The target is the bacterial MSMEG_0570 family nitrogen starvation response protein, possibly a single domain of it, and the binder is a nanobody; residues are numbered sequentially along each chain as shown.

Target sequence: MRFHIRWPDGRAEACYSPSLVIKEHLDVGASYPLADFLARSRTALTIASDRVEAKYGFPCSRALGQLARIEAAARAFSDTPNPCVHVDAFEE
Starting nanobody, the first template: QVQLQESGGGLVQAGGSLRLSCAASGRSISDFDMGWFRKAPGKEREFVAAITEITGRIYYADSVKGRFAFSRDNAKNTVYLQMNSLKPEDTAVYYCVAIDWDSGYSVDTDDYEYWGQGTQVTVSS

Modelled complex:
Amino acid sequence: MRFHIRWPDGRAEACYSPSLVIKEHLDVGASYPLADFLARSRTALTIASDRVEAKYGFPCSRALGQLARIEAAARAFSDTPNPCVHVDAFEE
Amino acid sequence: QVQLQESGGGLVQAGGSLRLSCAASGRSISDFDMGWFRKAPGKEREFVAAITEITGRIYYADSVKGRFAFSRDNAKNTVYLQMNSLKPEDTAVYYCVAIDWDSGYSVDTDDYEYWGQGTQVTVSS
């Protein structure tokens, strides 16, 4: 599945998750402070990867790669006052 | 969609070596996380090794670390498992697996994997 977000500069991104667990941590139509979005994304994508590992014996490379890309992209907004990330939709 | 054919199994003495091959057809192995699992009689199927599609990072089960080496040849659409220092405990049917992270939307309700038919490895003492 994918969760569609909008970065503080208005750029859209389709983020990957191997589990629907992201729907327990993010709400469609909500805007989150950047730090809160990062904490929610880390928690949800780590849980999703752990569920993959429980089934297949190794972590989900796409889930962990997506988390790394989210964390890397967030660094571009370190000087942005009150940066927020908006959740546009879930794709399943 | 993807078909997997294992080869290279057989009978070998303890301390010996075998190289397993898994040829894929229908789709490129670069679209998948590729793995090896094994099933011994009276045991559950267990993870042996995998290579990730994105980074090429390789994971090993603790029981095979330092003895087995996983490799990938995208040009031949084939993965390999080099098995060295074989032990009687390595006796199993070895299965090649392809994991397509886009074949479903949740690991909780969907299966992402495609299995080969398996190849027998027997290690005598």
């Amino acid at each position: 599945m994918r969760f569609h977000i909008r970065w503080p500069d208005g750029r859209a991104e389709a983020c990957y998750s191997p589990s629907l667990v992201i729907k327990e941590h993010l709400d469609v139509g909500a805007s989150y402070p950047l730090a809160d979005f990062l904490a929610r994304s880390r928690t949800a994508l780590t849980i999703a990867s752990d569920r993959v590992e429980a089934k297949y014996g190794f972590p989900c490379s796409r889930a962990l790669g997506q988390l790394a890309r989210i964390e890397a992209a967030a660094r571009a907004f370190s000087d942005t006052p009150n940066p927020c990330v908006h959740v546009d939709a879930f794709e399943e | 969609q993807v078909q997997l054919q294992e080869s290279g199994g057989g009978l070998v003495q303890a301390g010996g070596s075998l190289r397993l091959s898994c040829a894929a057809s229908g789709r490129s192995i670069s679209d998948f996380d590729m793995g090896w699992f094994r099933k011994a009689p009276g045991k559950e199927r267990e993870f042996v090794a995998a290579i990730t599609e994105i980074t090429g990072r390789i994971y090993y089960a603790d029981s095979v670390k330092g003895r087995f080496a996983f490799s990938r040849d995208n040009a031949k659409n084939t993965v390999y498992l080099q098995m060295n220092s074989l032990k009687p405990e390595d006796t199993a049917v070895y299965y090649c697996v392809a994991i397509d992270w886009d074949s479903g939307y949740s690991v909780d309700t969907d299966d992402y994997e495609y299995w080969g038919q398996g190849t027998q490895v027997t290690v005598s003492s």

Every structure and every binding outcome below was computed, not measured, and any of them could be mistaken.

The first step paired Trp101Gly with Glu113Trp, both in CDR3. Given these substitutions, the variant was expected to fall far short of the template in binding the target. In the template, Trp101 lay against the target's Val52, Tyr56, Cys60 and Arg62, and its backbone hydrogen-bonded to Tyr16; Glu113 hydrogen-bonded to Tyr56 and packed against it. The variant gave no reliable pose, so its new contacts cannot be read. Glycine has no side chain to replace tryptophan's broad surface, which may be part of the reason. The template stayed as it was.

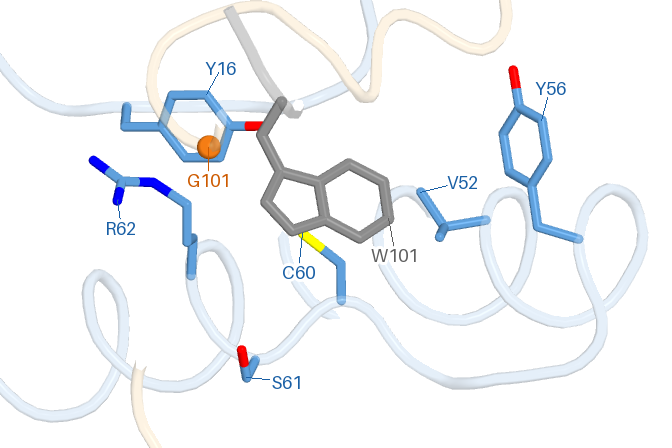
Trp101Gly, with the old side chain in gray, the new one in orange and target residues, including Tyr16, Val52, Tyr56 and Arg62, in blue. Dashes in these pictures mark polar contacts in a single prediction; the text counts only contacts that most of the models share.

The second step joined Trp101Leu to Tyr105Leu, again in CDR3. The predicted binding outcome, with the template as the point of comparison, was a loss. Leu101 kept only a backbone hydrogen bond, now to the target's Arg62. Tyr105 had paired backbone to backbone with Met1 and packed on Glu92, whereas Leu105 made only slight contact with Met1 and Pro18. Nearby, Tyr112 lost its hydrogen bonds to Pro18 and Tyr56. Two aromatic surfaces went at once, a likely cost that cannot be divided between them. The template was kept.

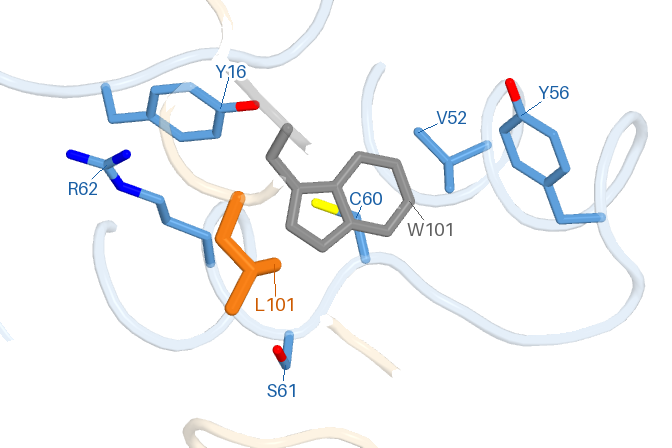
Trp101Leu beside the target's Tyr16, Val52, Tyr56 and Arg62.

The third step made Asp102Arg and Tyr105Met. In simulations of the complex, this variant was predicted to bind less favorably than the template. Asp102 had formed salt bridges with the target's Arg2 and Arg62; Arg102 instead placed a positive charge close to Arg62. Met105 preserved the contacts of Tyr105 with Met1 and Glu92. Charge repulsion at position 102 is therefore the more plausible cause, though the pair was never separated. The template carried on unchanged.

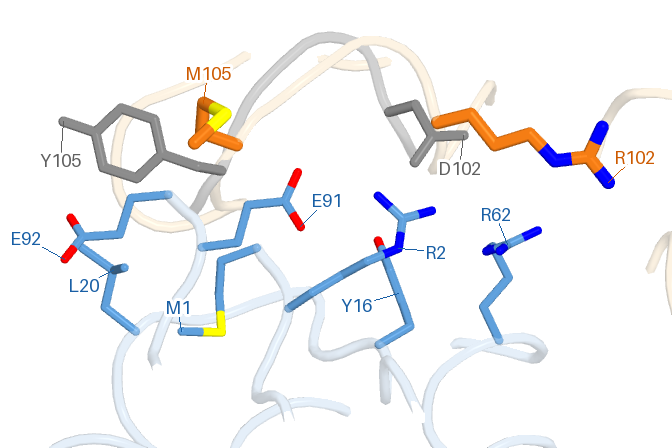
Tyr105Met and Asp102Arg, with the target's Met1, Arg2, Arg62 and Glu92 among the residues drawn.

The fourth step combined Ile54Gly in CDR2 with Tyr105Phe in CDR3. By the model's reckoning, the variant was a weaker binder than the template. Ile54 had packed on the target's Arg62, while Gly54 just grazed Ser61. Phe105 lost the backbone pairing with Met1 and the packing on Glu92. Hydrogen bonds from Trp101 to Tyr16 and from Ser106 to Leu20 also disappeared. Removing the side chain at position 54 probably gave up useful surface, but either substitution could have contributed. Neither was carried forward.

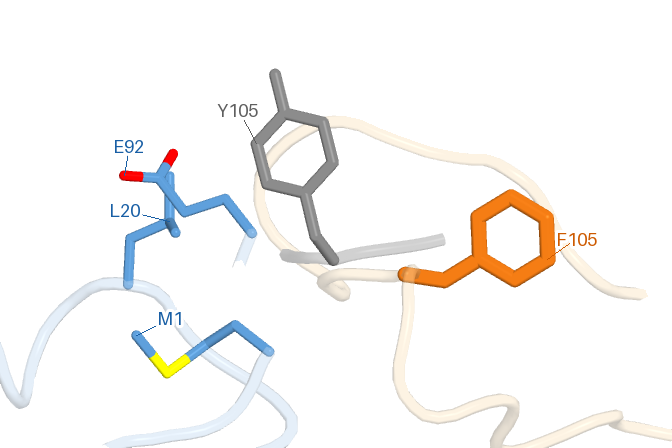
Tyr105Phe near the target's Met1, Leu20 and Glu92.

The fifth step introduced Thr52Ser in CDR2 and Val107Trp in CDR3. With both in place, the predicted verdict for binding was impairment. Ser52 exchanged packing on the target's Ser61 for a hydrogen bond to it. Val107 had paired with Pro18 through its backbone and packed on Arg51, Val52 and Lys55; Trp107 retained only a light touch on Arg51. Tryptophan is much larger than valine and may not have fitted the same space. The template remained in place.

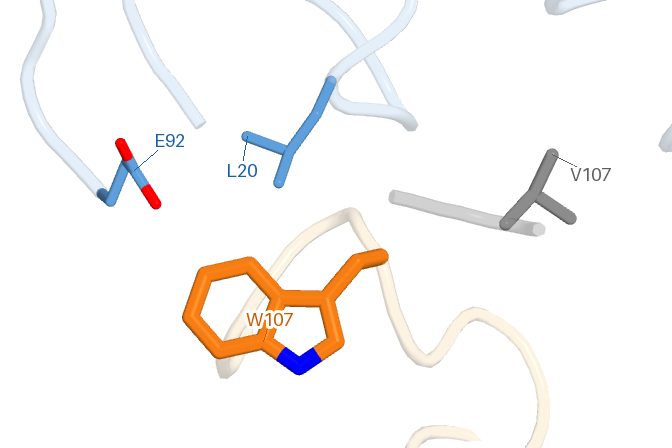
Val107Trp, with the old binder laid onto the new pose and the target's Leu20 and Glu92 drawn.

The sixth step tried Asp33Leu in CDR1 with Val107Gln in CDR3. Given these substitutions, the variant was expected to fall far short of the template in binding the target. Asp33 had packed on the target's Phe58 and hydrogen-bonded to Ser61, and Val107 held the contacts just described. No dependable pose emerged for the variant. Leucine cannot replace aspartate's side-chain hydrogen bond, and glutamine is more polar than valine; either change might have hurt. The template was retained.

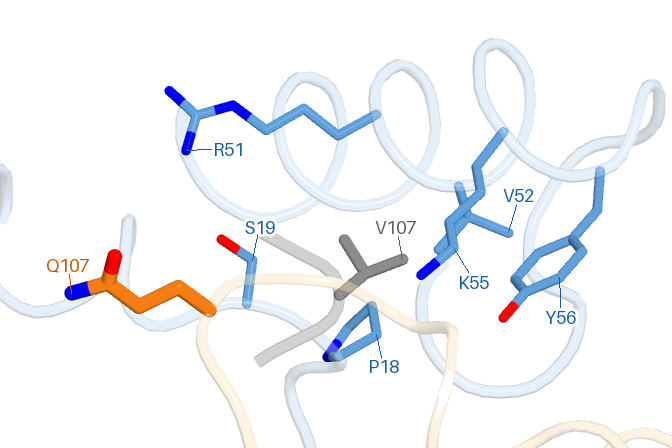
Val107Gln, with the variant laid onto the earlier design's pose, near the target's Pro18, Arg51, Val52 and Lys55.

The seventh step placed Asp111Gln and Glu113Leu together in CDR3. The predicted binding outcome, set against the template, was a loss. Asp111 had formed a salt bridge with the target's Lys55, but Gln111 found no lasting contact. Leu113 still packed on Tyr56 without the hydrogen bond Glu113 had made. Asp110 picked up a salt bridge with Lys55, so charge pairing there was not wholly lost. The missing polar contacts probably mattered, in unknown shares. The template did not change.

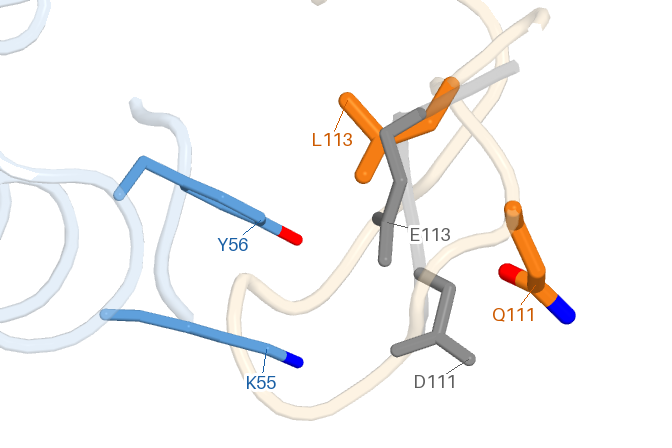
Glu113Leu and Asp111Gln beside the target's Lys55 and Tyr56.

The eighth step brought Ile54Leu in CDR2 together with Asp111Asn in CDR3. In simulations of the complex, this variant was predicted to bind more favorably than the template. Leu54 packed on the target's Ser61 where Ile54 had packed on Arg62. Asn111 replaced the salt bridge to Lys55 with a hydrogen bond, and the backbone of Val107 gained another to Lys55. Both new side chains kept a contact suited to their chemistry, which may have helped, but the gain belongs to the pair. Both substitutions entered the template.

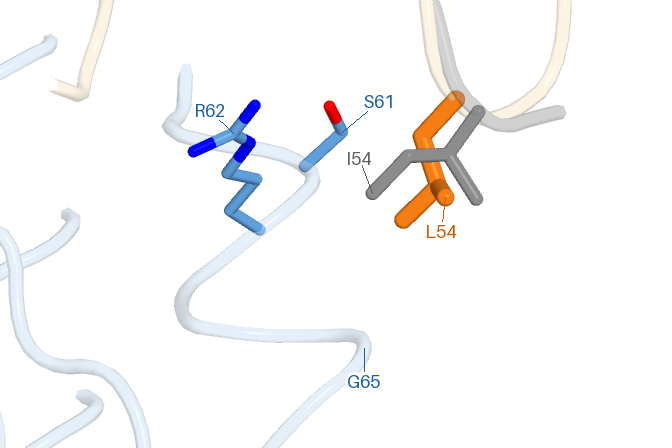
Ile54Leu near the target's Ser61, Arg62 and Gly65.

The ninth step tested Thr52Ser with Asp102Thr. By the model's reckoning, the variant was a weaker binder than the new template. Thr52 now packed on the target's Phe58 and Ser61; Ser52 kept only a hydrogen bond to Ser61. Asp102 lost its salt bridges with Arg2 and Arg62, and Thr102 had no stable contact. Threonine carries no charge to pair with those arginines, a probable cost alongside the packing lost at position 52. The template stood.

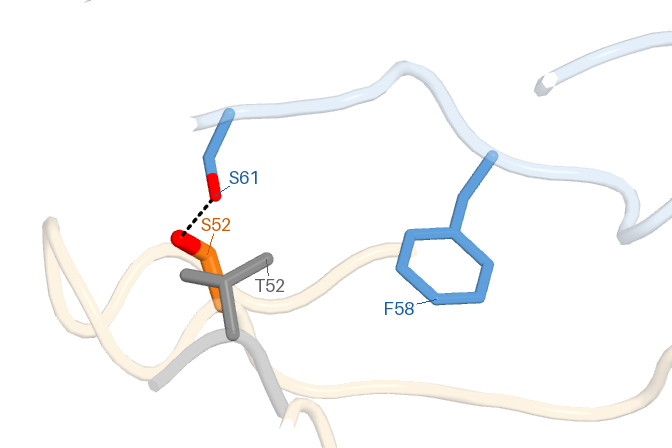
Thr52Ser beside the target's Phe58 and Ser61.

The tenth step made Trp101Met and Ser106Leu in CDR3. With both in place, the predicted verdict for binding was improvement. Met101 kept the backbone hydrogen bond to the target's Tyr16 and the packing on Tyr56, while giving up Val52, Cys60 and Arg62. Ser106 had packed on Ser19 and Leu20 and hydrogen-bonded to the backbone of Leu20; Leu106 gave up that bond but packed on Met1, Ser19 and Leu20. Tyr105 also gained packing on Pro18 and a hydrogen bond to Tyr56. Leucine's nonpolar side chain suits Met1 and Leu20, a reasonable partial explanation. Both substitutions were carried forward.

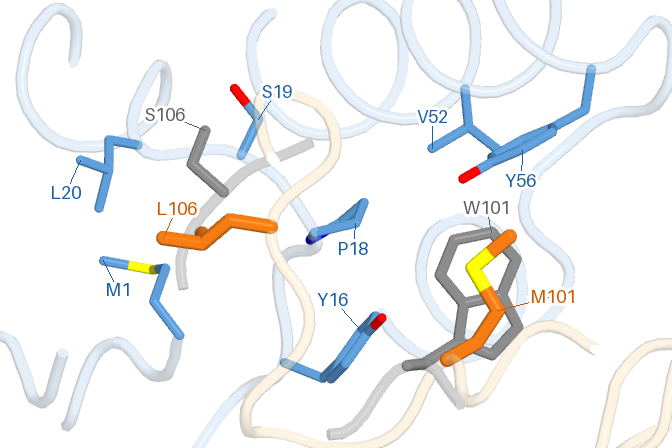
Trp101Met and Ser106Leu, with the target's Met1, Tyr16, Leu20 and Tyr56 among the residues drawn.

The eleventh step paired Asp33Glu in CDR1 with Ser103Arg in CDR3. Given these substitutions, the variant was expected to fall far short of the template in binding the target. Glu33 still packed on the target's Phe58. Ser103 had paired backbone to backbone with Met1, and Arg103 lost that pairing. Met101 also left Tyr56, and Tyr105 lost its hydrogen bond there. A positive side chain is a poor match for a region containing Arg2, which may have contributed. The template was unchanged.

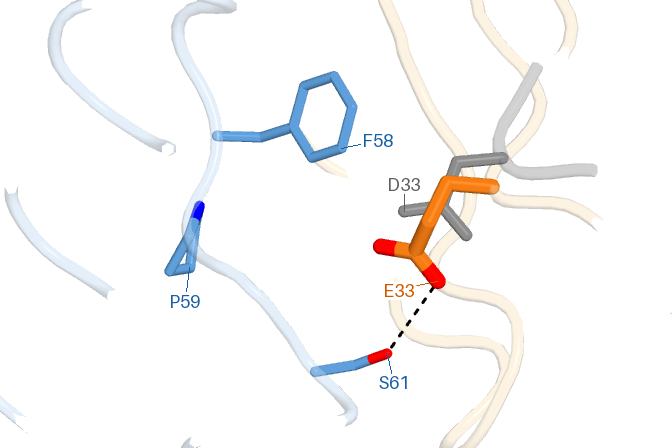
Asp33Glu near the target's Phe58, Pro59 and Ser61.

The twelfth step combined Asp102Asn and Glu113Met. The predicted binding outcome, compared with the template, was a heavy loss. By this stage Asp102 only brushed the target's Tyr16, and Asn102 gained a hydrogen bond to Arg62. Glu113 had a salt bridge with Lys55 as well as its hydrogen bond to and packing on Tyr56; Met113 kept only the packing. Methionine cannot supply the lost charge, making position 113 the likelier source of harm. The template was kept.

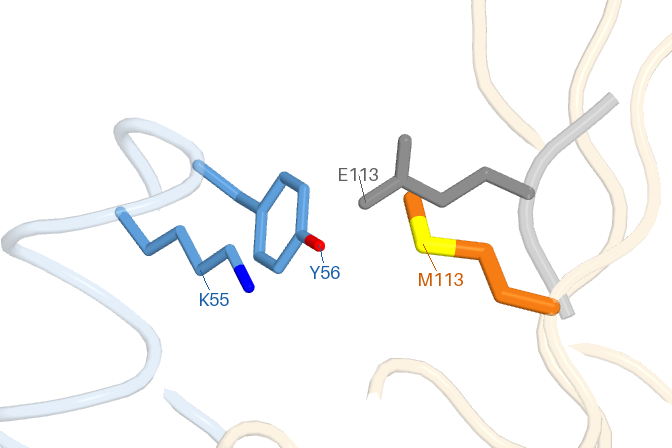
Glu113Met beside the target's Lys55 and Tyr56.

The thirteenth step made Tyr105Phe and Leu106Ser, the latter restoring the starting residue. In simulations of the complex, this variant was predicted to bind far less favorably than the template. Phe105 still packed on the target's Pro18 but lost its packing on and hydrogen bond to Tyr56. Ser106 gave up Met1, Ser19 and Leu20 for a faint contact with Pro18. The lost hydroxyl and the lost nonpolar surface are both plausible causes. Neither substitution was adopted.

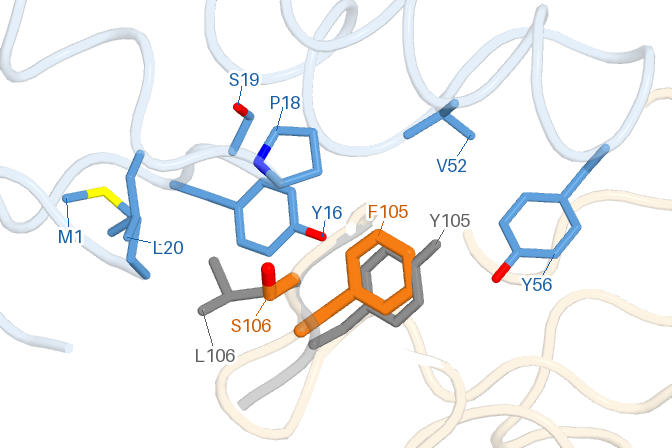
Tyr105Phe and Leu106Ser, with the target's Met1, Pro18, Leu20 and Tyr56 among the residues drawn.

The fourteenth step put Thr52Asp and Thr55Gly into CDR2. By the model's reckoning, the variant was a weaker binder than the template. Asp52 hydrogen-bonded to the target's Ser61 but lost Thr52's packing on Phe58. Position 55 touched Ser61 only lightly before and after. The neighboring Glu53 lost its salt bridge with Arg62, a probable cost given their opposite charges. The template persisted.

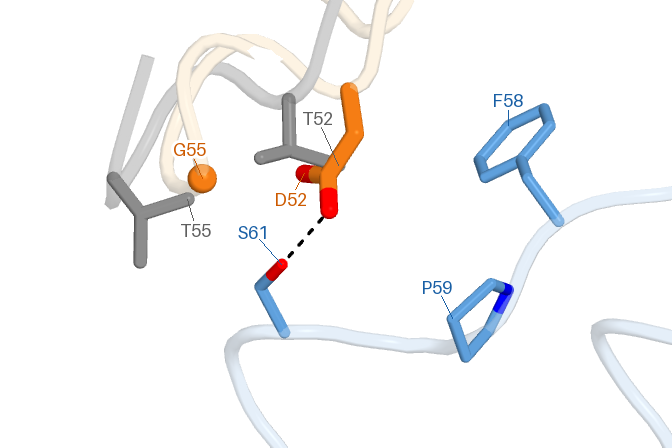
Thr52Asp and Thr55Gly near the target's Phe58, Pro59 and Ser61.

The fifteenth step returned to Asp33Glu, now with Ser103Asn. With both in place, the predicted verdict for binding was impairment. Glu33 again packed on the target's Phe58, but Thr52 no longer did. Asn103 exchanged the backbone pairing with Met1 for a hydrogen bond to Arg2. That exchange may have been unfavorable, though Asp33Glu cannot be excluded as the cause. The template held.

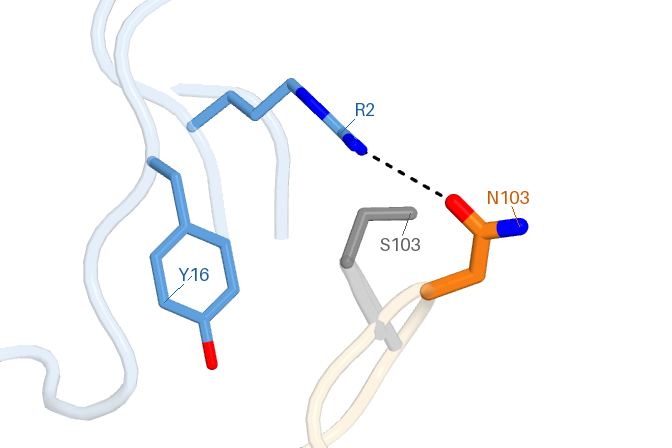
Ser103Asn beside the target's Arg2 and Tyr16.

The sixteenth step joined Phe32Tyr in CDR1 to Ser103Asp in CDR3. Given these substitutions, the variant was expected to roughly equal the template in binding the target. Position 32 had no lasting target contact with either residue. Asp103 kept the backbone pairing with Met1 and added packing on Arg2 and salt bridges with Arg2 and Arg62. The charges match well, yet the contacts do not show why this brought no clear predicted gain. The template was left alone.

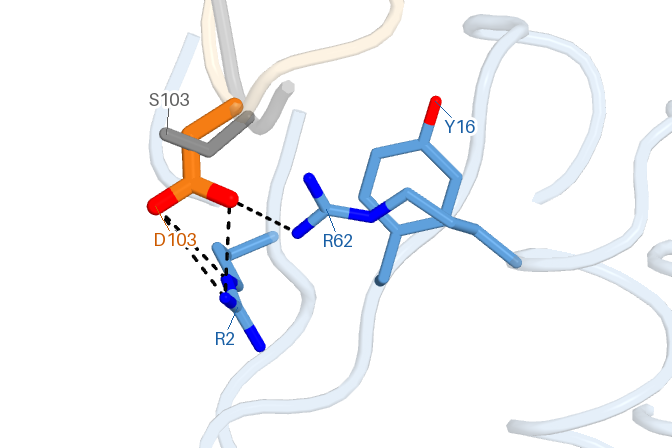
Ser103Asp near the target's Arg2, Tyr16 and Arg62.

The seventeenth step made Glu53Trp and Tyr59Ile in CDR2. The predicted binding outcome, relative to the template, was a severe loss. Glu53 had formed a salt bridge with the target's Arg62, and Tyr59 had packed on Phe58 and Pro59. The variant's pose was too uncertain to show what replaced them. Tryptophan cannot provide glutamate's charge, and isoleucine lacks tyrosine's aromatic ring, so either substitution may have done damage. The template was not altered.

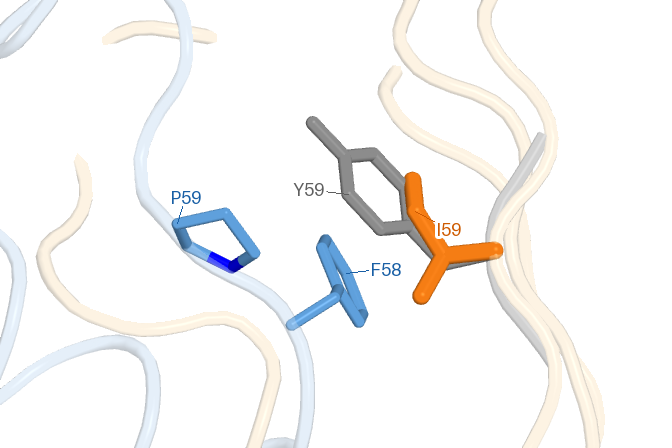
Tyr59Ile, with the variant laid onto the earlier design's pose, beside the target's Phe58 and Pro59.

The best design overall was therefore the template formed at the tenth step, carrying Ile54Leu, Trp101Met, Ser106Leu and Asp111Asn. It was predicted to bind far better than the starting nanobody, with moderate confidence in its modelled interface.

Final nanobody: QVQLQESGGGLVQAGGSLRLSCAASGRSISDFDMGWFRKAPGKEREFVAAITELTGRIYYADSVKGRFAFSRDNAKNTVYLQMNSLKPEDTAVYYCVAIDMDSGYLVDTDNYEYWGQGTQVTVSS

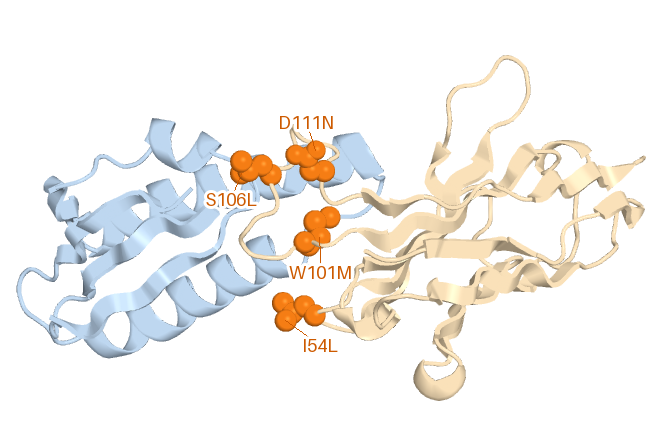
The whole final complex, with the target in pale blue, the binder in pale orange and the side chains that differ from the start shown as orange spheres.

Taken together, the predictions favor a binder that meets this target with both nonpolar and acidic side chains. Around the target's Phe58 and Ser61, they favor Asp33, Thr52, Leu54 and Tyr59. In CDR3, Met101 and Tyr105 meet Tyr56, Leu106 covers Met1 and Leu20, and compact Val107 fits along Arg51, Val52 and Lys55. The target's positive residues call for acids: Glu53 faces Arg62, while Asp110 and Glu113 face Lys55. Asn111 was acceptable in its pairing, and Ser103 and Asp103 looked equivalent. The predictions advise against arginine at 102 or 103, glycine at 54 or 101, a bulky or more polar replacement for Val107, and loss of the acid at 113. Because substitutions always came in pairs, these are preferences to test one at a time, not settled rules.